The target is a homing endonuclease LAGLIDADG domain-containing protein from the DPANN group, possibly just one domain of it.

Target sequence: MRIEIDQSGKIESYINTIIAFRNGEQFSVLLDRKTKNEIITNYRGKYKDIIYRLFAICIFYCIKTYLDKTQKIIIDIEYKGREKDIKKHLLRFIWRVKPNFNKDIIQFDIIGKKSRAHRLAYQTFIGKLAPNRILTKKEVEELL

Starting binder: MSEEEEEREEESLEIIRRFRERMERLVRRFERGEISKEEFYERIQRITERAVERLMERGGDDDEFLEMVFRILEEMIERVAEIERKRRRRKQ

Modelled complex:
């Protein structure tokens, strides 16, 4: 299975963030604005890369249960120039649960705005669809 | 372009124009201290949700219009962030 990951609501934007894919199967993750903004405020002094850590954390929870089914993961380029940092954090999380995961499965590219992932993220953002997972502060802090 | 397609495009652009106007009013209210940061972010999210819903009801499957809405949202969020940065510098 090939997964394309897209988002609605940038991590740093103070609004809700949705991370989603829809490629045969579908999954969406919500990091609500209150939880997100609290974490950024509390940890920005400790982690200068907190934005990219949160992006990777959201992606991990989005793909966690699909890792064995997946041969390719394309993450939309949202933070140009930070792809290596995001991939490093994401692989750190993945390797804890799947030590043999091939790092080359994860790639970054521009995903068109007509993608099913983009539409799922929008529909979840506006409340038309319920997210499959709502991240808690504890779940996010476990991976920081 | 057919007359029906032209009319749908005009309706979508009008939805976006009204959306921008509402967002700009909220930024001004925040700048004047009339609403809190929390209330601003809650309201702009609801207003964005309504605009996207209306676009989708009108056959707005065209991601160009949806992207316009989110670009305006990002612009307004950046303006509020700049207002907050100016307030913090003045207090130092």

All structures here are models of the binder with its target, and the binding outcomes drawn from them are predictions, not measurements.

## Mutant 1: E38D and E42L

With E38D and E42L, predicted affinity falls relative to the starting design. The edits shorten one acidic side chain on the binder's second helix and make another hydrophobic. Neither design has a reliably modelled position on the target, so contacts cannot explain the difference.

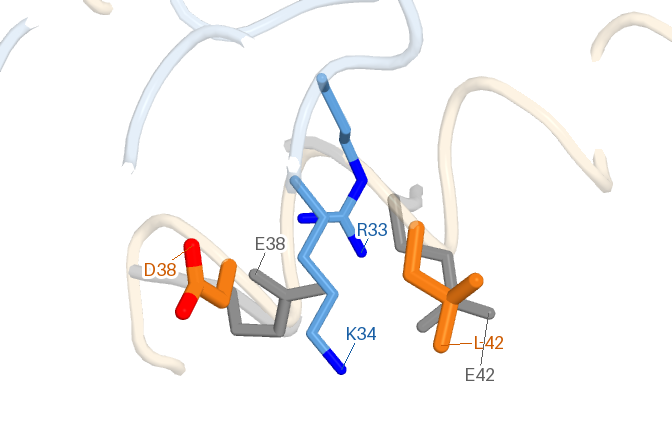
E38D and E42L near target R33 and K34, with old side chains gray, new ones orange and target residues blue. Only one of the repeated predictions is pictured each time, with dashes for its possible hydrogen bonds; the discussion ignores those that don't recur across predictions.

## Mutant 2: E49W and V52L

Computed binding goes down with E49W and V52L. Both add hydrophobic bulk to helix 2, but the binder's placement stays uncertain, leaving no contacts to interpret. The starting design is retained.

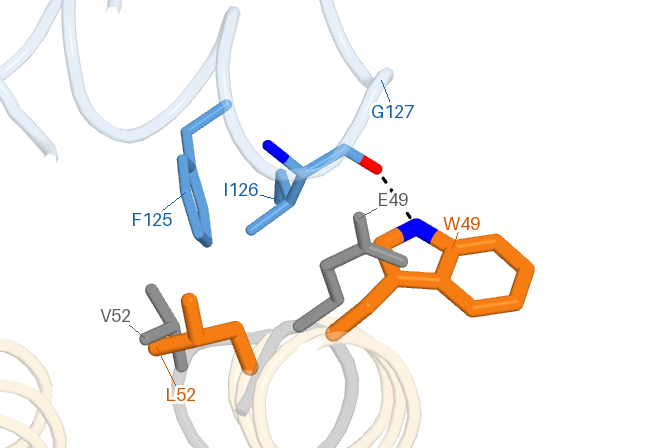
E49W and V52L with target F125, I126 and G127.

## Mutant 3: E49R

E49R has a positive predicted effect and becomes the best design so far. With this charge reversal on helix 2, the model settles on a binding position. R49 only grazes target I126 and G127, so its own contacts do little to explain the gain.

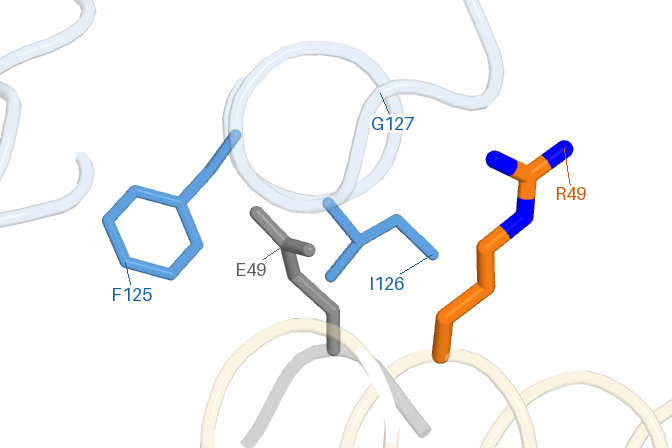
E49R beside target F125, I126 and G127.

## Mutant 4: E38Q

Predicted affinity falls with E38Q, and the binder's placement becomes uncertain again. In the best design so far, E38 hydrogen-bonds to target Y14 and forms a salt bridge with target R33. Glutamine is similar in size but neutral, which suggests that the negative charge matters here.

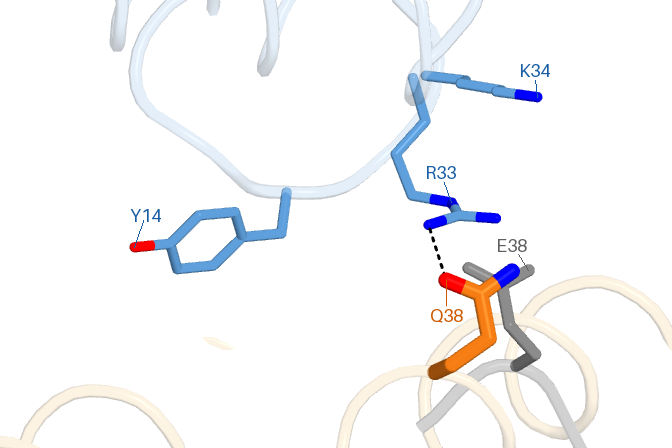
E38Q with target Y14, R33 and K34.

## Mutant 5: K37M

K37M leaves computed binding about level and is not kept. Methionine rests against target Y14 as lysine does, so a long carbon chain seems sufficient at this helix 2 position, charged or not. Binder Y41 also gains contact with Y14, and binder I77 with target F125, without a clear benefit.

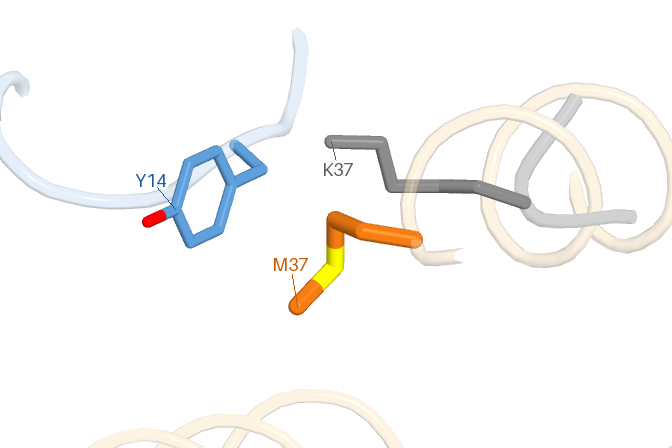
K37M next to target Y14.

## Mutant 6: I77M

The predicted effect of I77M is roughly neutral. On helix 3, isoleucine lies against target I15, while the longer methionine reaches target Y14 as well. Either hydrophobic side chain appears to serve, and I77 stays.

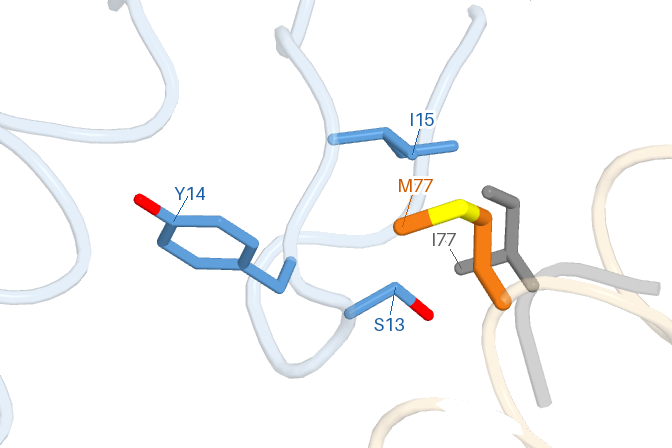
I77M with target S13, Y14 and I15.

## Mutant 7: Y41R and F70G

Y41R and F70G together send computed binding sharply down. Y41, on helix 2, sits against target I15 and R33 and hydrogen-bonds to N16. F70, on helix 3, covers target S8, Y122 and F125. Without these rings the model cannot place the binder reliably. Arginine may be repelled by R33 and glycine leaves a gap, but their effects cannot be separated.

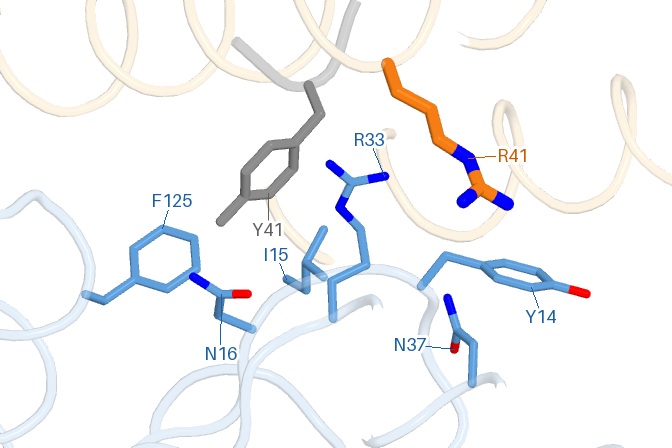
Y41R among target Y14, I15, N16, R33, N37 and F125.

## Mutant 8: K37I and V52K

For K37I with V52K, predicted affinity falls steeply, and no dependable complex emerges. K37 normally leans on target Y14, and V52 on target I126. Lysine at 52 would bring a positive charge to a hydrophobic contact near target K128, a plausible cause, though the shorter, branched isoleucine at 37 may also contribute.

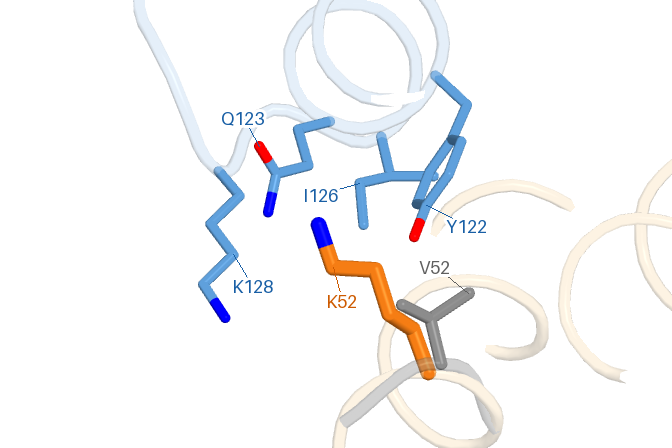
V52K, laid onto the earlier design's pose, with target Y122, Q123, I126 and K128.

## Mutant 9: Q45V and F70T

The predicted effect of Q45V and F70T is strongly negative, with the binding position unresolved. Valine cannot make the hydrogen bond from Q45, on helix 2, to the backbone of target F125. Threonine is probably too small to replace F70 against target S8, Y122 and F125. Either loss could be responsible.

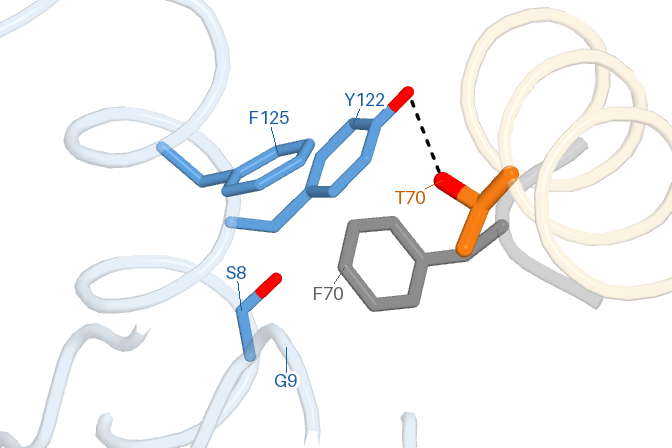
F70T with target S8, G9, Y122 and F125.

## Mutant 10: R49F and E67L

Predicted affinity rises sharply with R49F and E67L, making this the best design so far. F49 lies against target I126 and G127, which arginine only brushed. On helix 3, L67 contacts target Y122, whereas glutamate lay against target K113. Both edits put nonpolar side chains on a largely hydrophobic surface, which probably helps, though neither is tested alone.

Elsewhere, binder E38 gains a salt bridge with target K34, and both E38 and Y41 now nestle against target Y14. Y41 loses its hydrogen bond to target N16.

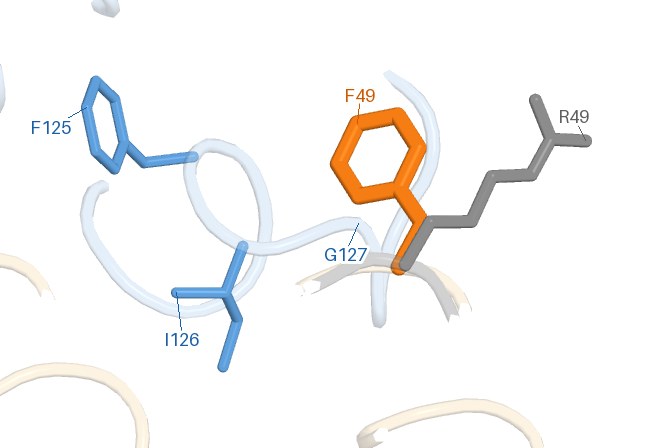
R49F, with the old binder laid onto the new pose, beside target F125, I126 and G127.

## Mutant 11: D61K

Computed binding goes far down with D61K. D61, in the loop between helices 2 and 3, forms a salt bridge with target K128. Lysine would turn that attraction into repulsion, which may be why the binder no longer finds a clear position.

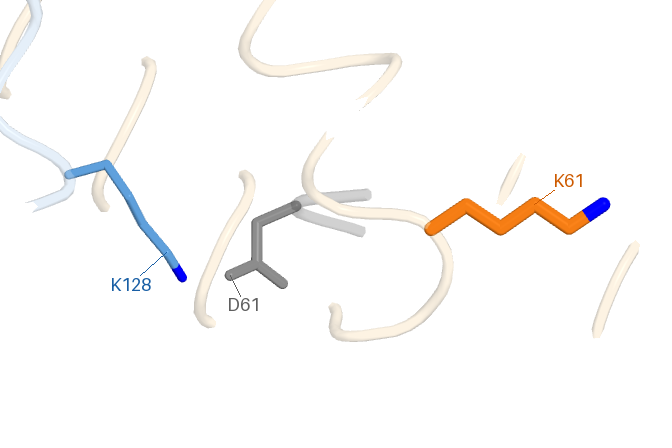
D61K, laid onto the earlier design's pose, near target K128.

## Mutant 12: Y41R and Q45A

Y41R with Q45A has a large negative predicted effect and leaves the placement uncertain. The edits remove a ring that contacts target Y14, I15 and R33, along with the hydrogen bond that Q45 now makes to R33. Both mutants containing Y41R fare poorly, hinting that arginine is unsuitable here, but each carries a second edit.

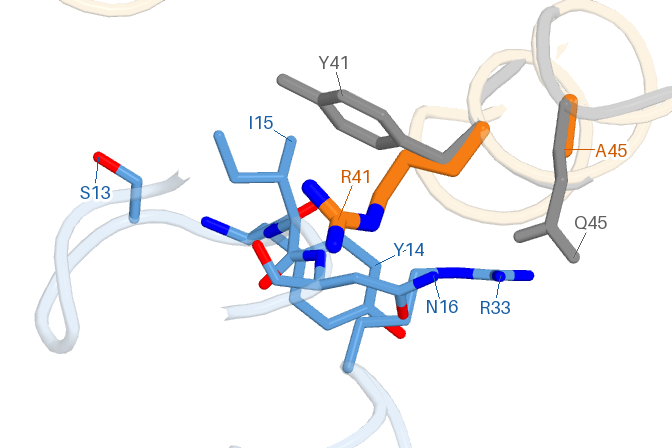
Y41R and Q45A, laid onto the earlier design's pose, with target S13, Y14, I15, N16 and R33.

## Mutant 13: F70L

With F70L alone, predicted affinity falls a long way, and the modelled complex becomes unreliable. F70 fits against target Y122, F125 and I126. Leucine is also hydrophobic, so the site seems to need the size or flat face of an aromatic ring. That agrees with the mutants carrying glycine or threonine here.

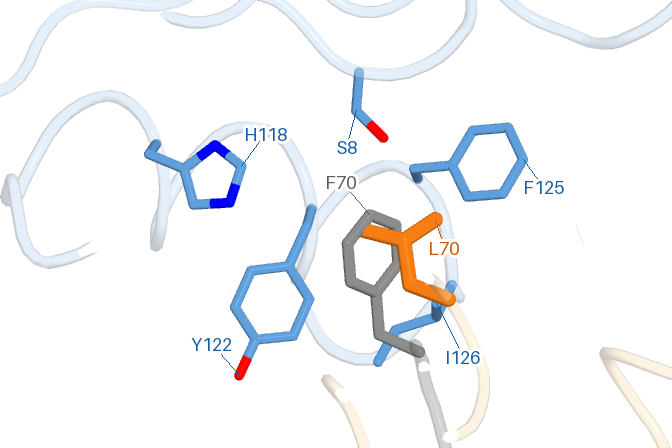
F70L with target S8, H118, Y122, F125 and I126.

## Mutant 14: L73R

L73R drives computed binding steeply down. L73, on helix 3, rests on target F125, while the arginine version has no well-defined position on the target. Burying a long, charged side chain in this nonpolar contact is probably costly.

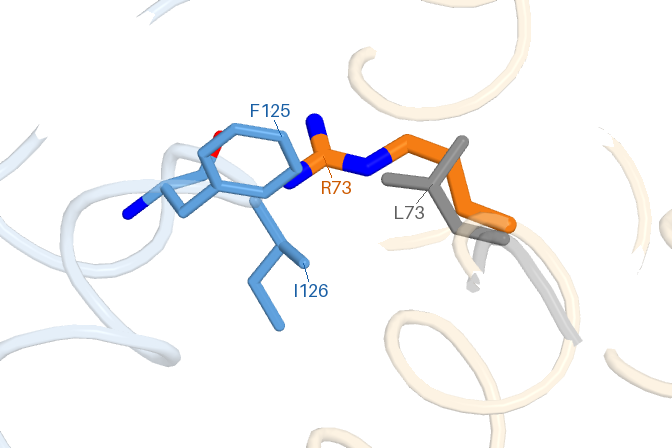
L73R, laid onto the earlier design's pose, beside target F125 and I126.

## Mutant 15: Q45N and F70Y

The predicted effect of Q45N with F70Y is negative. Y70 keeps the ring's contacts with target Y122, F125 and I126 and adds a hydrogen bond to S8. The shorter N45, however, loses the hydrogen bond to target R33 and hardly reaches it.

Binder E38 also stops pressing against target Y14, and F49 loses contact with target I126. The salt bridge to target K128 passes from binder D61 to D62 and D63. These losses may outweigh the new bond, and the mutant is dropped.

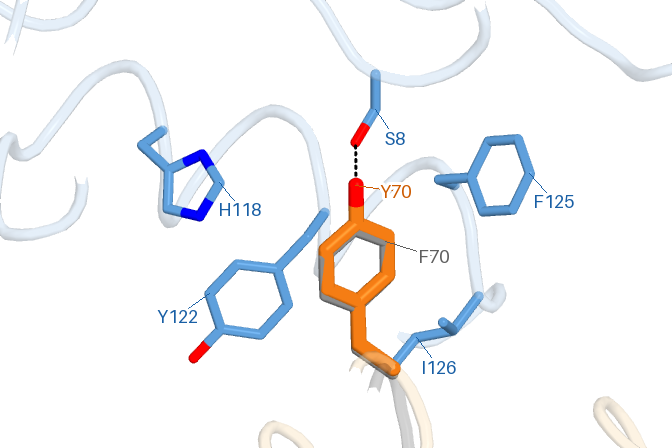
F70Y among target S8, H118, Y122, F125 and I126.

## Mutant 16: E42D and F70Y

Computed binding goes up with E42D and F70Y, and both are carried forward. D42 preserves glutamate's salt bridges with target R33 and K34 on a shorter side chain. Y70 again keeps the ring's packing and hydrogen-bonds to target S8, while binder L66 loses contact with target Q123.

The comparison with mutant 15 suggests that Q45N was the liability there. It does not show whether E42D or F70Y supplies the gain here.

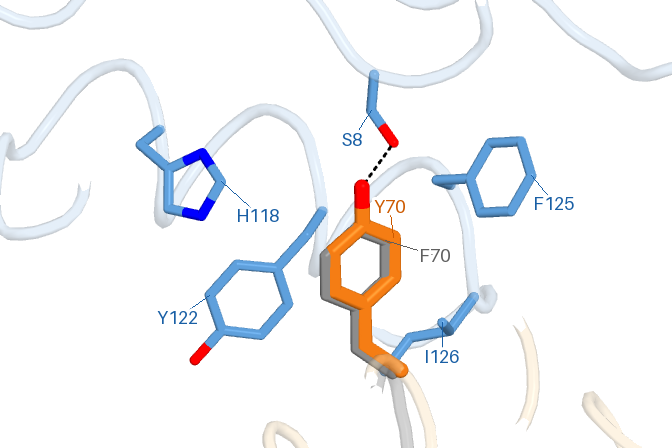
F70Y with target S8, H118, Y122, F125 and I126.

## Mutant 17: E38D

Predicted affinity rises with E38D, and the edit is kept. Aspartate gives up glutamate's contacts with target Y14 and K34, but retains the salt bridge with R33 and adds a backbone hydrogen bond with that residue. Binder L66 regains contact with target Q123.

Unlike E38Q, this edit preserves the charge, and the shorter acid may fit R33 better. It also appears in mutant 1, where E42L and an uncertain binding position obscure its effect.

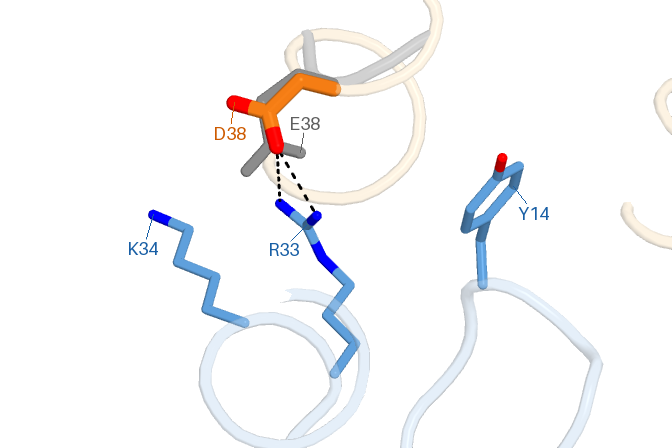
E38D with target Y14, R33 and K34.

## The final design

Mutant 17 is the best design overall. It differs from the start by E38D, E42D, E49F, E67L and F70Y, has far higher predicted affinity, and is modelled on the target with confidence.

Final binder: MSEEEEEREEESLEIIRRFRERMERLVRRFERGEISKDEFYDRIQRITFRAVERLMERGGDDDEFLLMVYRILEEMIERVAEIERKRRRRKQ

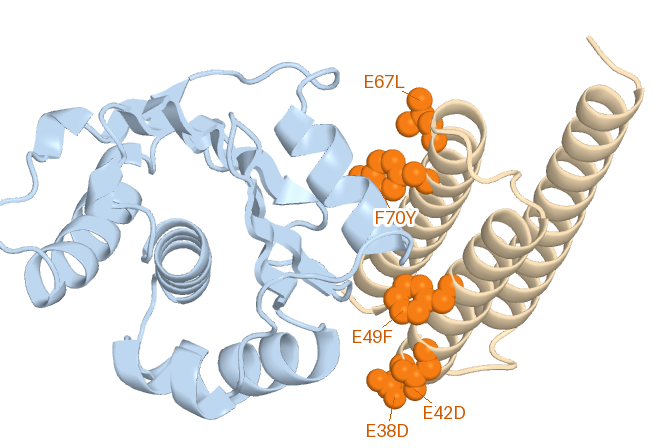
The whole final complex, with the target pale blue, the binder pale orange and the side chains that differ from the start as orange spheres.

## What this target wants

The predictions favor a hydrophobic center over target Y122, F125 and I126. Binder position 70 needs an aromatic ring, and tyrosine can also hydrogen-bond to target S8. Nonpolar F49, V52, L66, L67 and L73 surround it, although the evidence for F49 and L67 is joint and L66 is untested.

At target Y14 and I15, the models favor keeping binder Y41, while position 37 accepts lysine or methionine and position 77 isoleucine or methionine. Glutamine is the best-supported choice at 45, though its hydrogen-bond partner varies and is target N16 in the final model.

Around this center, the predictions favor acids facing the target's positive charges: binder D38 at R33, D42 at R33 and K34, and D61 at K128. Binder D63 pairs with target R119 but is never varied.

The clearest things to avoid are a smaller, nonaromatic residue at 70, a positive charge at 61 or 73, and loss of the charge at 38. Arginine at 41, lysine at 52 and shorter side chains at 45 also look unfavorable, though each is seen only alongside another edit.